The target is the CBM21 domain of rabbit protein phosphatase 1 regulatory subunit 3A.

Target sequence: QLQVQKAMLESTEYVPGSTSMKGIIRVLNISFEKLVYVRMSLDDWQTHYDILAEYVPNSCDGETDQFSFKISLVPPYQKDGSKVEFCIRYETSVGTFWSNNNGTNYTLV

Starting nanobody, numbered sequentially along the chain: QLQLVESGGGLVQAGGSMRLSCAASRNIDKMIVGWHRQAPGKQRELVAKIDGGKGYYADSVKGRFTISRDNTKNTVYLQMNSLKVEDTAVYYCAAGNYTSKKAYWGQGTQVTVSS

The predicted pose of the binder on its target:
């Protein structure tokens, strides 16, 4: 997935009792110029929001870097079967790449 | 406004060593700085980058190249040892902080490794 989509969701973290979720994105070092967003929807893609992910200092392993993001999950963000869907937008000087969960959006329920 | 000027390139025999310098017009100690190279007919590729005090390297140069910085001189260095003909390229310095797509690039310095 990483080699094909150039970016991937690596991990997520829920804080119990929290109104937020954190995530880590891993991207390939295919360009010096990097801009990483999470595009999310709360309403089955009737609307969307773009959340800038921030570089994690000292995260490079030679071929990849990590970026972090935080989503605020305040009531009433989920109601009766509602879900948070998102995908990753990775912009570089050599192209813009979208990352999803093997053809579907990432989800948080 | 940031200007980057590379120096130290030239002709060297295979097996030799060379040190490149990237001088910045202002403080860059909080920026990520990278060395890239472009051989004729090839795309530009990352060679090494320094983030804080830690260097990261492409597999093709690990163990042979070392990136370092001297923040008192606003300068980043690339020490290249055990040079190979395939290291022949124009070497570019770049700096940025990954909070936008904006990066600052130098003009490049030619490195030619002869057999």
């Amino acid at each position: 997935q990483l080699q094909v989509q150039k970016a991937m969701l690596e991990s997520t973290e829920y804080v119990p009792g929290s109104t937020s979720m954190k995530g880590i994105i891993r991207v390939l070092n295919i360009s010096f110029e990097k801009l990483v967003y999470v595009r999310m929807s709360l309403d089955d893609w009737q609307t969307h929001y773009d959340i800038l992910a921030e570089y994690v200092p000292n995260s490079c392993d030679g071929e990849t870097d990590q970026f972090s993001f935080k989503i605020s999950l305040v009531p009433p963000y989920q109601k009766d079967g509602s879900k948070v869907e998102f995908c990753i937008r990775y912009e570089t000087s050599v192209g813009t790449f979208w990352s999803n969960n093997n053809g579907t959006n990432y989800t948080l329920v | 406004q940031l200007q980057l000027v590379e120096s130290g390139g030239g002709l060297v025999q295979a097996g030799g060593s060379m040190r490149l310098s990237c001088a910045a017009s202002r403080n860059i100690d909080k920026m990520i700085v990278g060395w890239h190279r472009q051989a004729p007919g090839k795309q530009r590729e990352l060679v090494a980058k320094i983030d804080g005090g830690k260097g990261y390297y492409a597999d093709s140069v690990k163990g042979r190249f070392t990136i370092s910085r001297d923040n008192t001189k606003n300068t980043v260095y690339l020490q290249m040892n055990s040079l190979k003909v395939e290291d022949t390229a124009v070497y570019y310095c770049a700096a940025g902080n990954y909070t936008s797509k904006k990066a600052y690039w130098g003009q490049g310095t030619q490195v030619t490794v002869s057999s």

All structures and outcomes described here are computed predictions rather than measurements.

The first candidate, Y98W/K101H, alters CDR3. Binder Y98 lies against target F32, K34, Y55 and F67 and hydrogen-bonds to K34, while binder K101 touches target L35 and E91. The candidate ranks lower than the starting design. No reliable pose emerges, so contacts cannot show which change is responsible.

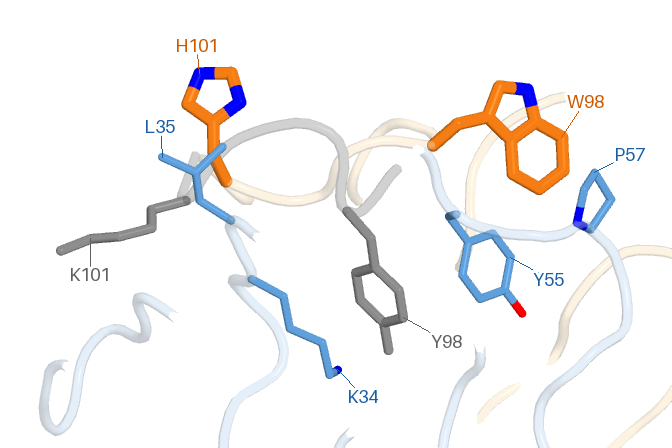
Y98W/K101H near target K34, L35, Y55 and P57 (blue), with the old binder superposed on the new pose, old side chains gray and new ones orange. Each close-up shows one of several predicted models, with close polar atoms joined by dashes; the text counts only contacts that most of the models share.

In D51L/A95L, the CDR2 aspartate being replaced hydrogen-bonds to target Y55 and the N58 backbone, and the CDR3 alanine grazes target F32. The modelled interface deteriorates relative to the start. The binder's placement is uncertain, but leucine's inability to form those bonds may contribute.

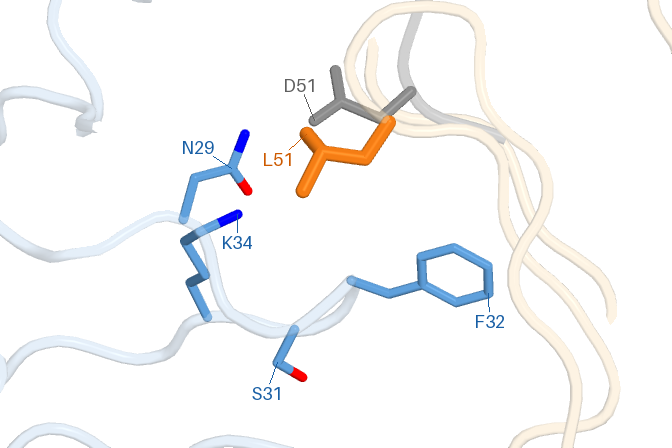
D51L, superposed on the new pose, with target N29, S31, F32 and K34.

Y56L/A95Y enlarges the same alanine and replaces CDR2 Y56, which rests on target C60 and hydrogen-bonds to the N58 backbone. The pair is predicted to weaken binding, and yields no dependable pose. Both bulky replacements of binder A95 accompany losses, hinting at limited room, although neither is tested alone.

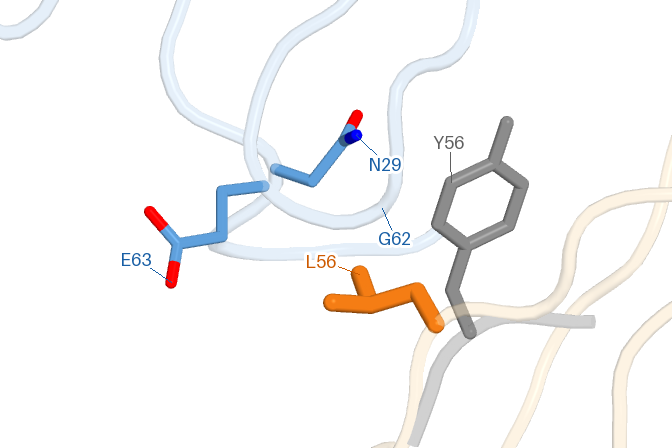
Y56L, superposed on the new pose, with target N29, G62 and E63.

Y56F/A103S removes the hydroxyl from binder Y56 and adds one to CDR3 A103, which sits against target F32 and E33. The result is a predicted loss against the start. Forfeiting the tyrosine's hydrogen bond could matter, but the geometry is too uncertain to tell.

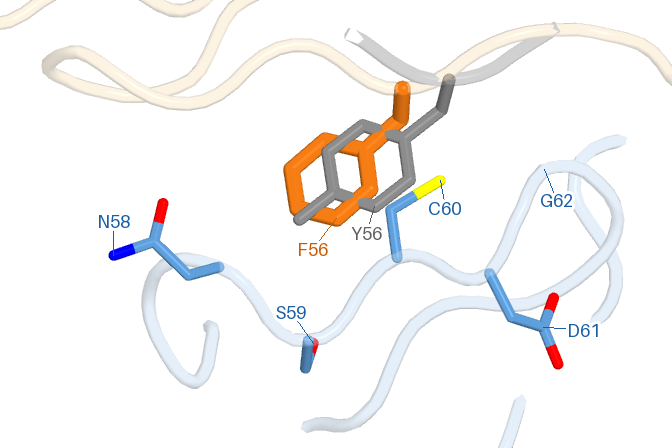
Y56F beside the target loop from N58 to G62.

D51Q/S100D exchanges the aspartate bonded to target Y55 and N58, along with a CDR3 serine that brushes target K34 and L35. This candidate also ranks lower, without a trustworthy pose. Glutamine may be too long to reproduce the aspartate's bonds, or a charge at binder position 100 may be unwelcome.

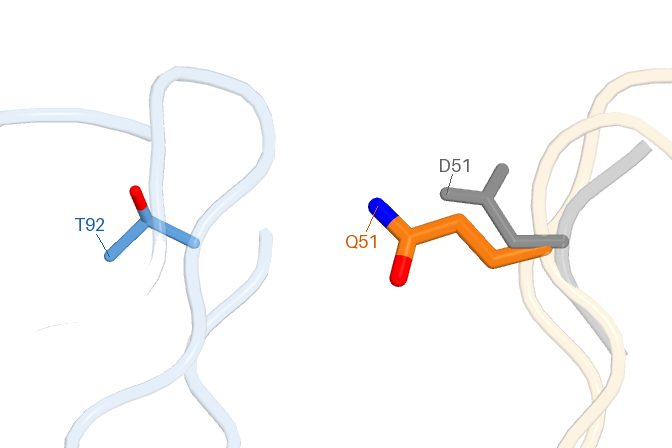
D51Q, superposed on the new pose, with target T92.

D51M/Y98Q replaces two binder residues that both touch target Y55. The modelled interface deteriorates, leaving the starting design as the running best. The new contacts are unresolved, though losing both the aspartate's hydrogen bonds and the tyrosine's aromatic surface is a plausible cause.

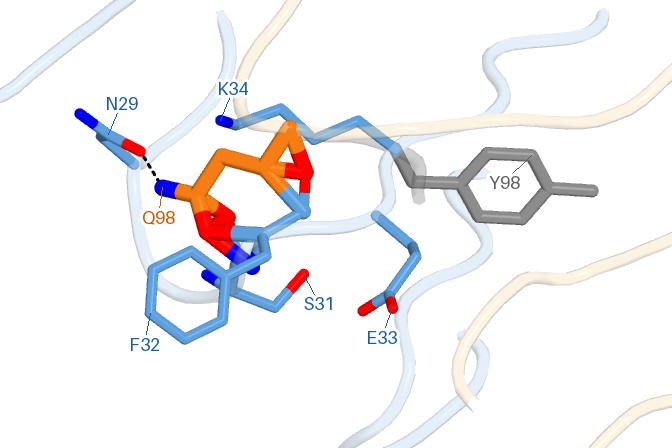
Y98Q, superposed on the new pose, with target N29 and S31 to K34.

G96I/S100L alters two small CDR3 residues, a glycine that skims target F32 and the serine near target K34 and L35. The candidate ranks higher and becomes the running best. Binder I96 packs against target F32 and E33, while binder L100 meets target K34, Y55 and F67 and forms a main-chain hydrogen bond with K34. Binder Y98 now reaches target P57, although framework W105 loses its packing on target F32 and its bond to E33. The gain probably comes from covering aromatic rings and the lysine's hydrocarbon stem with nonpolar side chains, but neither change is isolated.

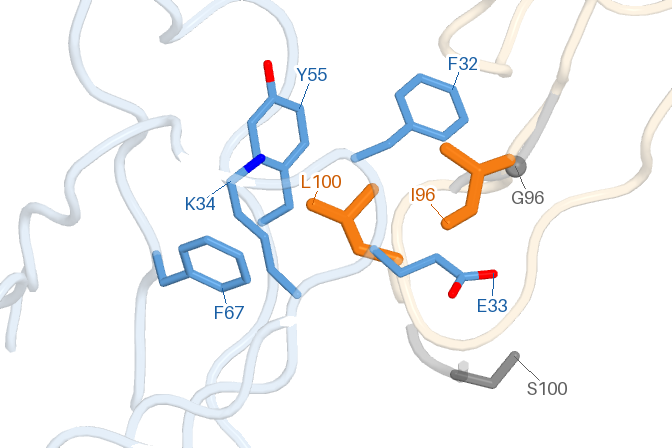
G96I/S100L, superposed on the new pose, with target F32, E33, K34, Y55 and F67.

On this background, G55T/Y56F changes CDR2, where G55 has no consistent contact and Y56 now lies along target C60, D61 and G62, bonding to the C60 backbone. The ranking is essentially unchanged, and the pair is not retained. Binder F56 shifts to target N29, G62 and E63, and binder T55 only grazes the target. The new packing may simply offset the lost contacts.

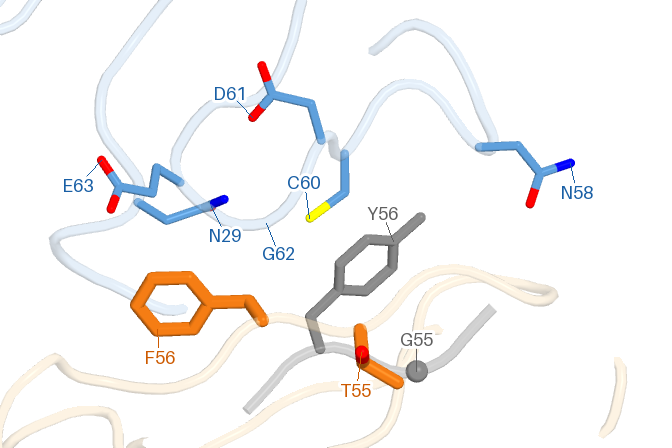
G55T/Y56F with target N29, N58 and C60 to E63.

K49T/D51Q replaces two charged CDR2 residues. Binder K49 forms a salt bridge with target D65 and a hydrogen bond with N29, while binder D51 still bonds to target Y55 and N58. A predicted loss follows, with no well-defined pose. These polar links seem to outweigh any relief from removing a positive charge near target K34.

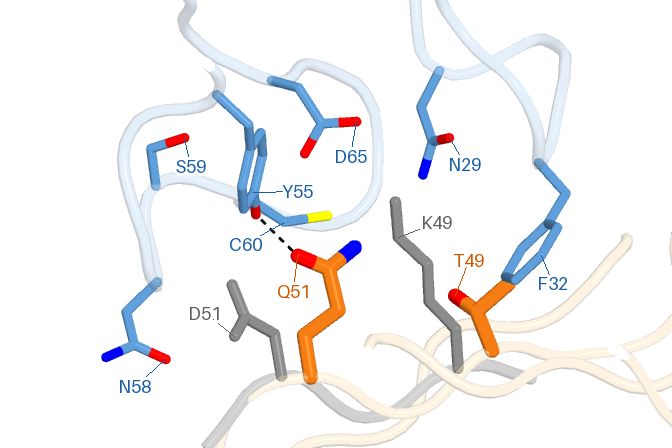
K49T/D51Q among target N29, Y55, N58 and D65.

Y56F/K102G again removes the hydroxyl beside the target C60 backbone, and also replaces a CDR3 lysine in marginal contact with target E33. The modelled interface improves greatly, and both changes are carried forward. Binder F56 touches target N29 and G62, the backbone of binder G102 hydrogen-bonds to target E33, and binder L46 and K49 gain contact with target F32. Glycine may let CDR3 settle more closely against the target. Since Y56F brings no gain in its other pairings, K102G is the likelier contributor, though it is never tested alone.

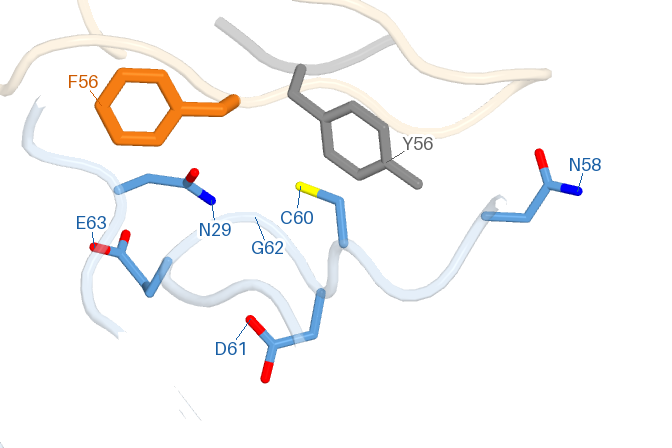
Y56F with target N29, N58 and C60 to E63.

K49W/L100W substitutes tryptophan for the lysine paired with target D65 and for the leucine lying on target K34, Y55 and F67. It ranks lower than the running best. The pose shifts, leaving binder W49 on target C60 and G62 without the salt bridge, and binder W100 scarcely reaching target K34 and L35. The large rings apparently fit neither original site.

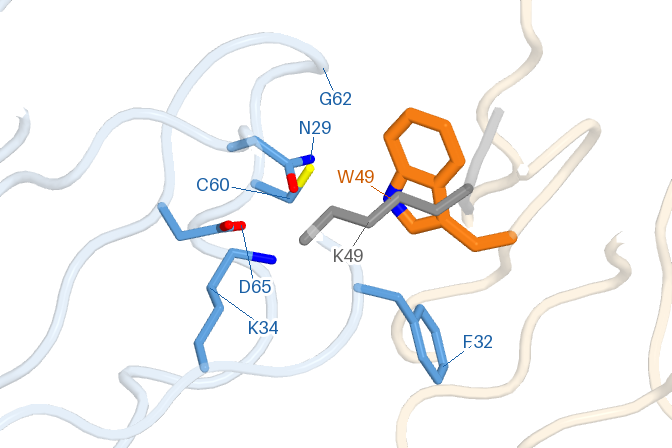
K49W with target N29, F32, K34, C60, G62 and D65.

G55T/A103S changes binder G55, now lightly touching target C60 and G62, and binder A103, which contacts target F32 and E33 and bonds to E33 through its own backbone. The pair is predicted to strengthen binding and joins the running best. Binder S103 keeps those contacts and adds a side-chain hydrogen bond to target E33, whereas binder T55 remains peripheral. That bond may explain the gain, but both changes appear earlier in pairs that bring none, so any benefit seems to depend on context.

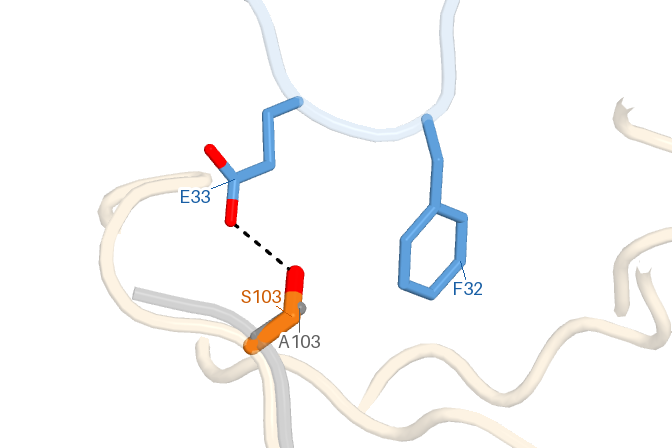
A103S beside target F32 and E33.

T55S/L100D trims the peripheral threonine and places a carboxylate where leucine covers target K34, Y55 and F67. The predicted loss is large, and the binder cannot be placed reliably. Burying a charge against aromatic rings is the likely cost, consistent with the earlier candidate containing S100D, although T55S may contribute.

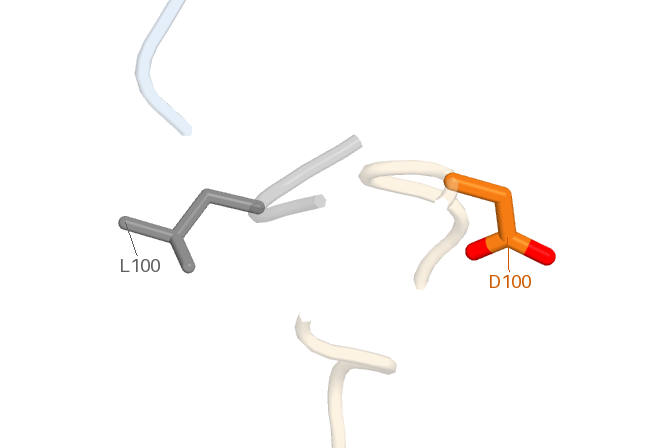
L100D, superposed on the new pose, with no target residue near enough to draw.

I32F/Y98V changes CDR1 I32, which touches target F32 and Y55, and CDR3 Y98, which rests on target Y55 and P57. The modelled interface deteriorates sharply, with no credible pose. Phenylalanine may crowd the site, or valine may be too short to replace the tyrosine ring.

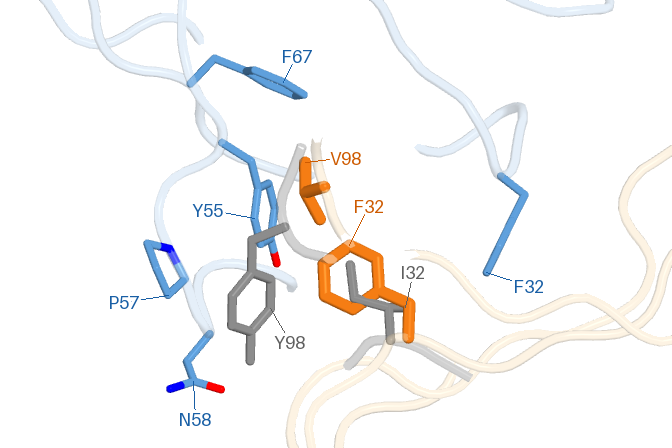
I32F/Y98V with target F32, Y55, P57, N58 and F67.

The best design overall carries G55T/Y56F/G96I/S100L/K102G/A103S. It ranks far higher than the start, and its interface is predicted with moderate confidence.

Final sequence: QLQLVESGGGLVQAGGSMRLSCAASRNIDKMIVGWHRQAPGKQRELVAKIDGGKTFYADSVKGRFTISRDNTKNTVYLQMNSLKVEDTAVYYCAAINYTLKGSYWGQGTQVTVSS

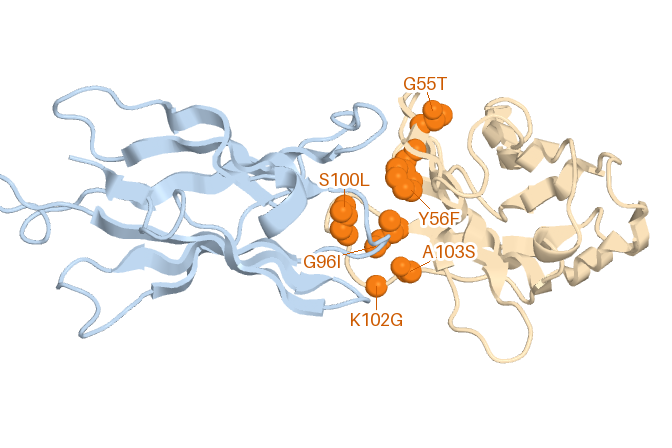
The final complex, with the target pale blue, the binder pale orange and side chains that differ from the start as orange spheres.

The predictions favor a binder that covers target F32, Y55 and F67 with closely fitting, largely nonpolar side chains: aliphatic I32, I96 and L100 and aromatic Y98, supported by H36, L46 and A94. Around this patch they favor specific polar partners, with binder K49 engaging target D65 and N29, and binder D51 engaging target Y55 and N58. Small residues, binder G102 and S103, appear to suit the region by target E33, while binder T55 and F56 are accommodated without evidence of an independent benefit.

The predictions disfavor replacing binder K49, D51 or Y98, adding bulk at binder positions 32 or 95, and placing aspartate or tryptophan at position 100. Because every candidate combines two changes, each of these single-position preferences remains an inference.